Client: The target is a rhodanese domain-containing protein from leotiomyceta.

Target sequence: MANTSAPAPPTEEQPWHAAFPSPKSIATPVSQEHVRDWLTGDKVPGKDFVLVDLRRNDYKGGTIRGSINLSAQSLYPNIPQLFNLFSAAGVKTIVWYCGSSLGRGGCAAGWFQDYIKSQGKEGEMESCTLTGGIKGWVAAGEEYVALVDRYETSEWSA

Starting minibinder sequence: SAEYARILKTMQRQKRELDAQFERYRRAGENLSPDEREDEEDDRAYYAWVKEKIPEYEEKLRQ

Predicted complex (target, then binder):
Amino acid sequence: MANTSAPAPPTEEQPWHAAFPSPKSIATPVSQEHVRDWLTGDKVPGKDFVLVDLRRNDYKGGTIRGSINLSAQSLYPNIPQLFNLFSAAGVKTIVWYCGSSLGRGGCAAGWFQDYIKSQGKEGEMESCTLTGGIKGWVAAGEEYVALVDRYETSEWSA
Amino acid sequence: SAEYARILKTMQRQKRELDAQFERYRRAGENLSPDEREDEEDDRAYYAWVKEKIPEYEEKLRQ
Repeated sequence: MANTSAPAPPTEEQPWHAAFPSPKSIATPVSQEHVRDWLTGDKVPGKDFVLVDLRRNDYKGGTIRGSINLSAQSLYPNIPQLFNLFSAAGVKTIVWYCGSSLGRGGCAAGWFQDYIKSQGKEGEMESCTLTGGIKGWVAAGEEYVALVDRYETSEWSA
Repeated sequence: SAEYARILKTMQRQKRELDAQFERYRRAGENLSPDEREDEEDDRAYYAWVKEKIPEYEEKLRQ
């Protein structure tokens, strides 16, 4: 009885991003020094800016203070609702990051910027990448590590 | 225009960083961790896209 061929899911996996279009926008990079200054100054994450940690399987060793974690794999369909929430909250800057890879960060930031453009809001909101990601952040020294919540040294050791 | 120049500069920086990342992936070969293999997969589509877009923006600036 050859029952398993039709109902079985495909055994070959496709890249998660193949389900979605490529971004059209290139997001502006923001330096780790700027984000550090925001976090140690008067700006409030979640109000004056939003940090989004895109990591899923590599979401370990801590996260930059004030970040929300939204995996890149789940992001694209949720962008309109995220835009609505951020816009209603008065957030003007969203900074996307991942490990040290440019793929997830660049893609997510570009998708979000495309949506901002589609809504005619380029002057009111900006989607940015964090240069260097969290790996670059941790490598930048103790003052940056001090701003990593739930920091776990063993996860960053070579 | 200034907008095209800014975008091109950003893409060129991203390409240089991705060039270095893919060289690291190549050197590591079978020694890539599962997390690093996922990074490579995520980076590959974006790398291809950036490489495709750079000549388009270079042409825009020449006009």

Consultant: All structures and binding changes here are computed rather than measured, and reflect how a structure prediction model rates each variant's interface.

Client: What does E38->D, in the binder's second helix, do?

Consultant: Predicted affinity stays about level. Binder E38 hydrogen bonds to target N57, and aspartate makes the same bond despite being one carbon shorter. The position seems to tolerate either reach for its carboxylate. The starting sequence remains the working design, the one each new mutation builds on.

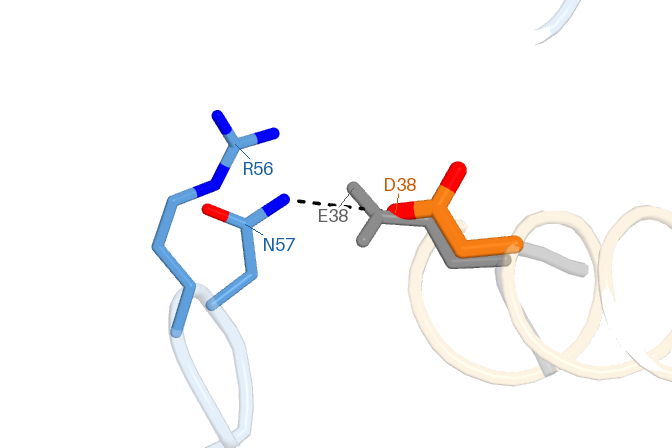
Binder E38->D near target R56 and N57, with the old side chain gray, the new one orange and target residues blue. The close-ups each come from a single predicted structure, whose polar contacts are dashed; a bond that most other predictions lack is treated as absent in the text.

Client: And D43->L, on the same helix?

Consultant: Predicted affinity falls sharply. Binder D43 hydrogen bonds to the backbone of target G103, which a leucine side chain cannot do. The mutant has no reliable placement on the target, so its contacts are unknown, but losing that polar anchor is a plausible cause. D43 stays.

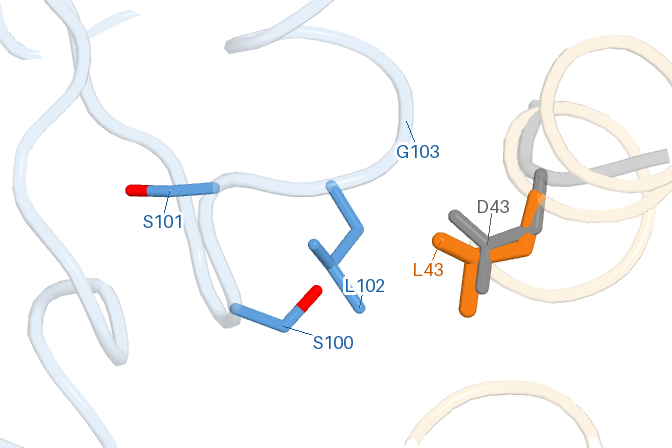
Binder D43->L beside target S100, S101, L102 and G103.

Client: How does the design with Y46->F fare?

Consultant: Its predicted affinity falls. Binder Y46, in the second helix, rests against G103, G106 and C107 of a target helix, where the glycines leave room for a broad ring. Phenylalanine keeps the ring and drops the hydroxyl, which suggests the polar tip matters. However, the hydroxyl has no modelled hydrogen bond to the target and the mutant's pose is uncertain, so the contacts don't explain the loss. The working design keeps Y46.

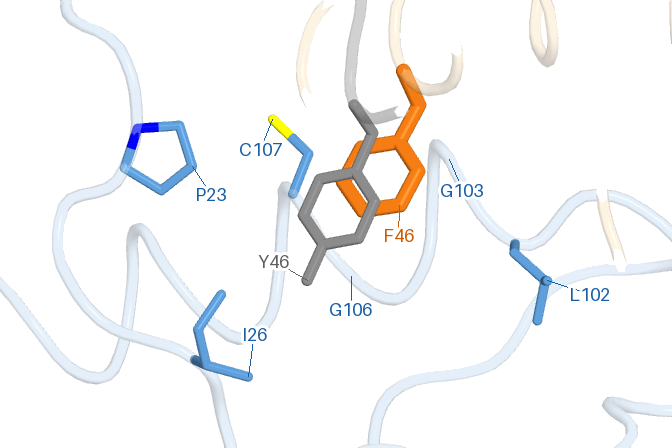
Binder Y46->F with target P23, I26, L102, G103, G106 and C107.

Client: What about M11->R, in the binder's first helix?

Consultant: That brings a large fall in predicted affinity. Binder M11 joins I7 and T10 around I26, a hydrophobic residue in a target loop. The arginine complex is too uncertain to read, but a charge probably suits this nonpolar cluster poorly, since it would have to shed water to fit. Methionine is retained.

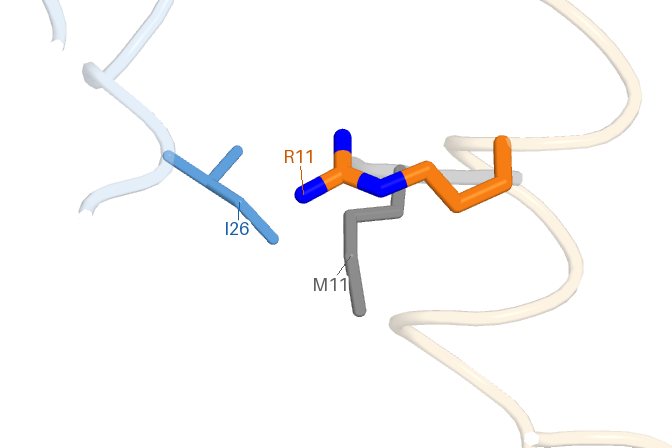
Binder M11->R next to target I26.

Client: Back on the second helix, what happens with D35->E?

Consultant: There is little change in predicted affinity. Binder D35 forms a salt bridge with target K60. Glutamate preserves it and also lies against target N57 and D58, with no evident benefit from the extra contact. The shared negative charge may be what counts. The working design is unchanged.

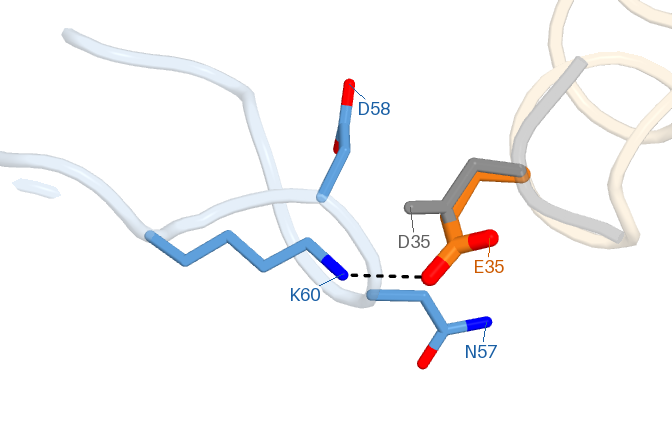
Binder D35->E with target N57, D58 and K60.

Client: How does D42->H compare?

Consultant: Predicted affinity falls. From the second helix, binder D42 hydrogen bonds to target W16 and forms a salt bridge with target R104, nestling against both. Histidine touches target R104 and C107 but makes neither polar interaction. A small acid seems better matched to the tryptophan's hydrogen bond donor and the arginine's charge, and D42 stays.

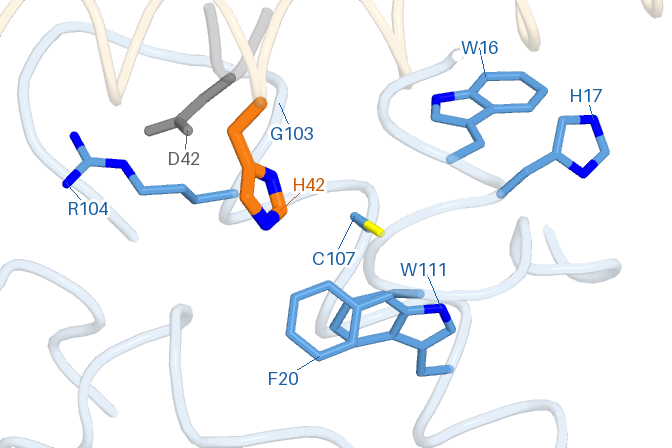
Binder D42->H among target residues including W16, G103, R104 and C107.

Client: What does D35->V give?

Consultant: A steep fall in predicted affinity. Valine cannot replace the salt bridge from binder D35 to target K60, and its branching close to the backbone is generally unfavorable in a helix. Either could contribute, though there is no dependable pose to check them against. The mutation is set aside.

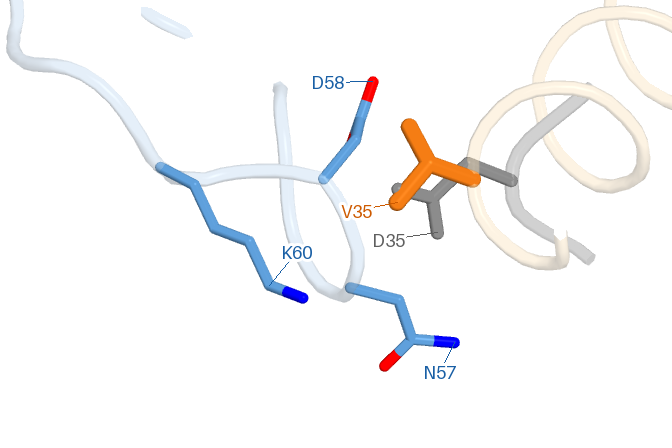
Binder D35->V near target N57, D58 and K60.

Client: And Y46->W?

Consultant: Predicted affinity is about the same. Tryptophan keeps the binder tyrosine's contacts with target G103, G106 and C107 and spreads onto P23, I26 and L102, so touching more surface need not bring a gain. Tyrosine and tryptophan both pair a large ring with a polar group, which might be why they do better than phenylalanine. The working design still has Y46.

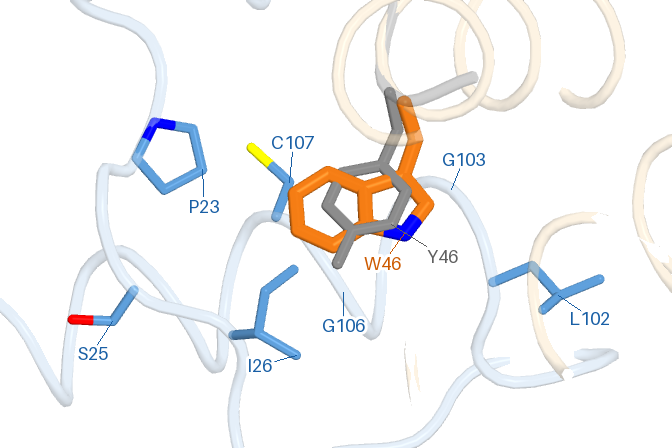
Binder Y46->W with target P23, I26, L102, G103, G106 and C107.

Client: What comes of Q21->I, in the first helix?

Consultant: Here predicted affinity falls. Binder Q21 only grazes target S100, and isoleucine only grazes target L102. Meanwhile binder E17, a helical turn away, loses its contact with L102. The mutation may disturb a neighbor's packing while offering little of its own, and Q21 is kept.

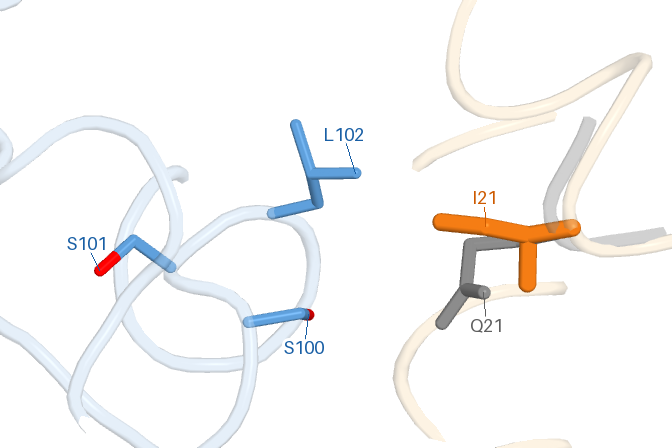
Binder Q21->I beside target S100, S101 and L102.

Client: How about D35->R?

Consultant: Predicted affinity falls, and D35 stays. Arginine puts a positive charge where the binder's acid paired with target K60, though the new arrangement can't be modelled with confidence. Valine does worse while carrying no charge, so repulsion can't be the whole story. The pattern suggests that an acid is preferred, and that a flexible, helix-friendly substitute costs less than a branched nonpolar one.

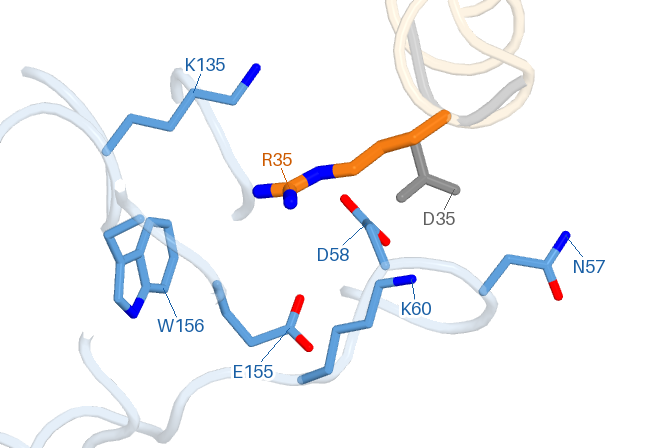
Binder D35->R with target N57, D58, K60, K135, E155 and W156.

Client: What does Q14->Y do in the first helix?

Consultant: Predicted affinity rises sharply. Binder Q14 just brushes target I26 and L102. Tyrosine settles against target I26, P29 and L102, and hydrogen bonds to T129 and the backbone of A27. The likely advantage is a ring that fills an underused hydrophobic site while its hydroxyl finds polar partners.

Elsewhere, binder R13 gains a hydrogen bond to target T131, and target G103 gains contact with binder D42 while losing it with binder Y46. The Y14 variant becomes the working design.

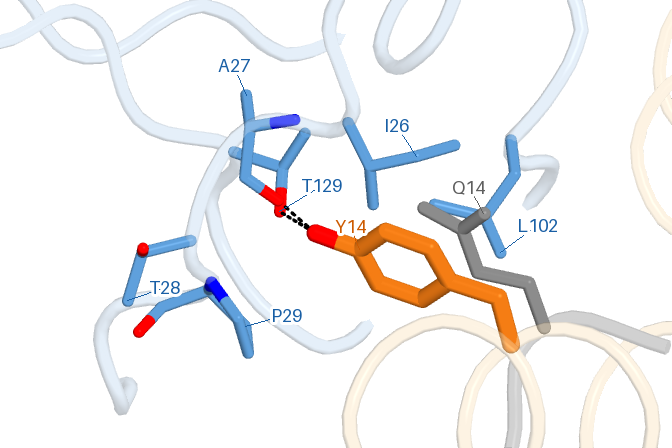
Binder Q14->Y among target I26, A27, T28, P29, L102 and T129.

Client: With Y14 in place, what does D42->Y do?

Consultant: Predicted affinity falls a long way. Like binder D42, tyrosine contacts target G103 and R104. It also lies against target W16 and hydrogen bonds to target Q73, but the hydrogen bond to W16 and the salt bridge with R104 are gone. As with histidine, a ring seems a poor trade for the acid's interactions. The working design keeps D42.

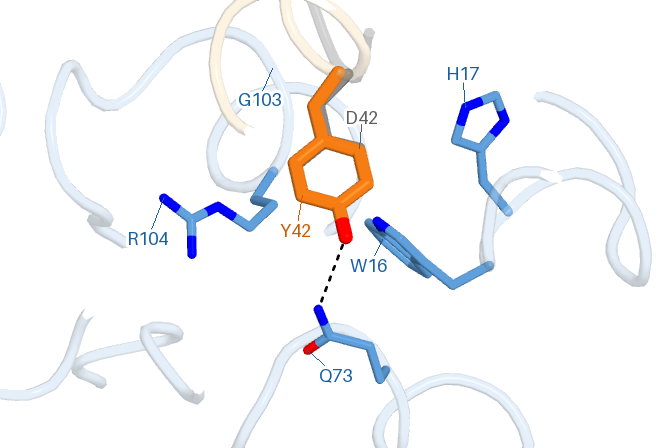
Binder D42->Y with target W16, H17, Q73, G103 and R104.

Client: And the design carrying Y46->Q?

Consultant: It shows a large fall in predicted affinity. In the working design, binder Y46 covers target L102, G106 and C107. Glutamine reaches G103, G106 and C107 but leaves L102. Binder Q21 picks up contact with L102, while binder I7 loses target I26. Taken with phenylalanine and tryptophan, this suggests that a polar group is not enough without a broad aromatic face. Y46 stays.

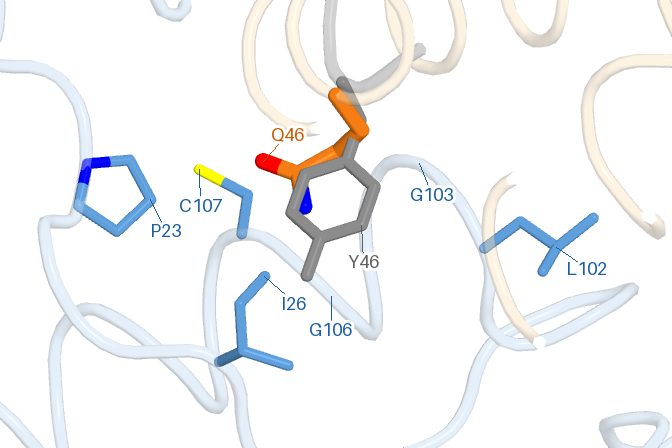
Binder Y46->Q near target P23, I26, L102, G103, G106 and C107.

Client: What is the result of E38->T?

Consultant: A fall in predicted affinity. Binder E38's hydrogen bond to target N57 disappears, and threonine finds no lasting contact in its place. Neighboring binder D39 also loses its salt bridge with target K135. Since aspartate is tolerated in the starting design, threonine may lack the charge or the reach this spot needs. E38 is retained.

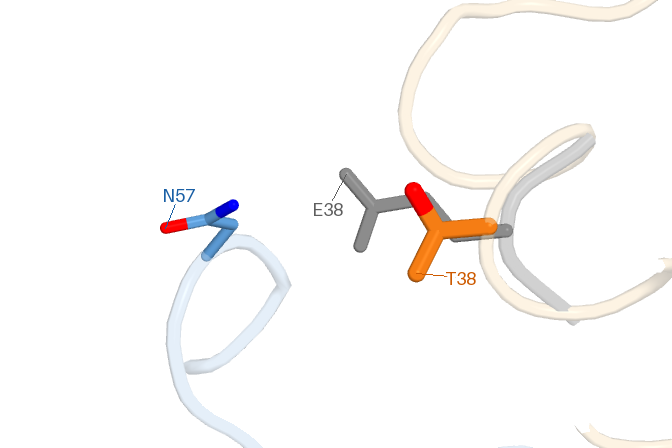
Binder E38->T next to target N57.

Client: How does D35->E behave now that the binder has Y14?

Consultant: Predicted affinity again holds roughly steady. In this background, both acids sit against target D58 and form a salt bridge with target K60. That supports the idea that charge matters more than length here. The working design continues with D35.

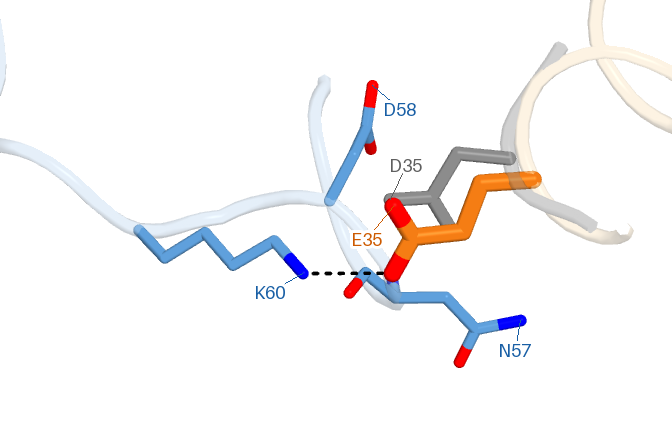
Binder D35->E beside target N57, D58 and K60.

Client: What about W49->I, further along the second helix?

Consultant: Predicted affinity rises. Binder W49 lies across target P23, K24 and I26 and hydrogen bonds to the backbone of P23. The smaller isoleucine gives up that bond and rests on target S22 and P23. Binder K53, a turn further on, now contacts target K24 and I26 and hydrogen bonds to the backbone of K24. Removing the bulky ring plausibly lets the lysine reach this loop. I49 joins Y14 in the working design.

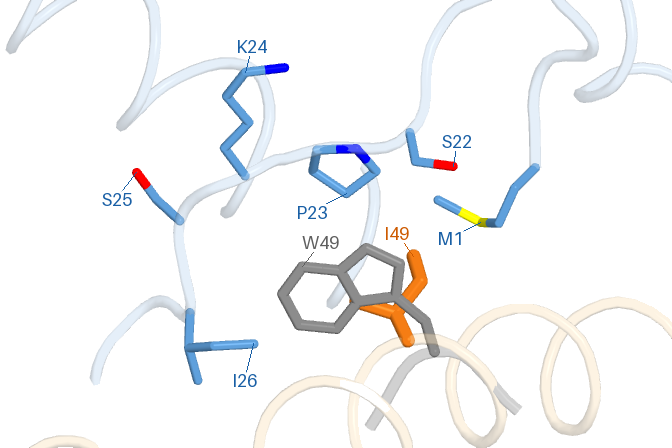
Binder W49->I with target S22, P23, K24, S25 and I26.

Client: And R13->Q, in the first helix?

Consultant: Predicted affinity hardly moves. Binder R13 leans on target P29 and hydrogen bonds to target T131, whereas glutamine only skims them. Binder Q21 gains a hydrogen bond to target S100. That might compensate, or the arginine might contribute little to begin with; the contacts don't settle which. R13 stays.

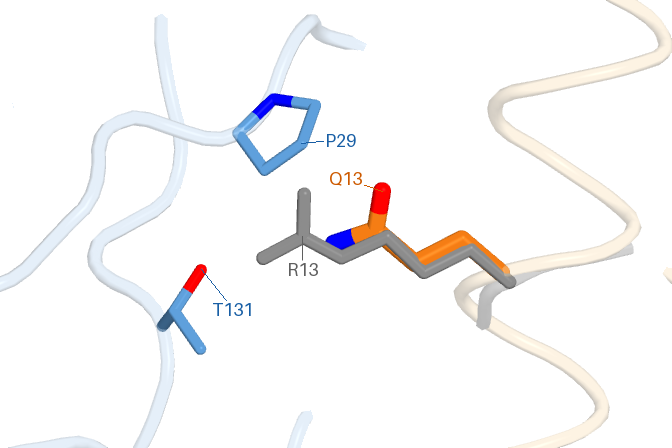
Binder R13->Q near target P29 and T131.

Client: Which design is best overall?

Consultant: The one carrying Q14->Y and W49->I. Its predicted affinity is far above that of the start, and its interface is modelled with confidence.

Final sequence: SAEYARILKTMQRYKRELDAQFERYRRAGENLSPDEREDEEDDRAYYAIVKEKIPEYEEKLRQ

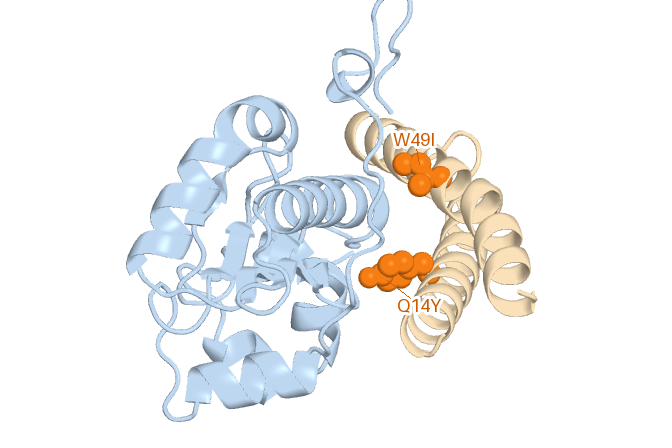
The whole final complex, with the target pale blue, the binder pale orange and the side chains changed by Q14->Y and W49->I as orange spheres.

Client: So what does this target want from a binder?

Consultant: On the binder's first helix, the predictions favor nonpolar packing around target I26 and L102. Binder I7, T10 and M11 meet the former, and binder E17 and L18 the latter. A tyrosine at binder position 14 spans both while hydrogen bonding to target A27 and T129.

On the second helix, they favor aspartates at 42 and 43, which bond to target W16 and the G103 backbone, and either acid at 35 and 38. Binder D39 pairs with target R104. The final model no longer shows the salt bridges of binder D35 and D42 or the hydrogen bond of E38, so those residue preferences are firmer than their explanations. Position 46 does best with tyrosine or tryptophan, and at 49 isoleucine beats tryptophan, apparently by leaving room for binder K53.

The predictions argue against arginine at binder position 11, isoleucine at 21, phenylalanine or glutamine at 46, and giving up the acids at 35, 38, 42 or 43. They favor added bulk where it fills an underused site and finds polar partners, as at 14, but not where it displaces a well-placed acid, as at 42.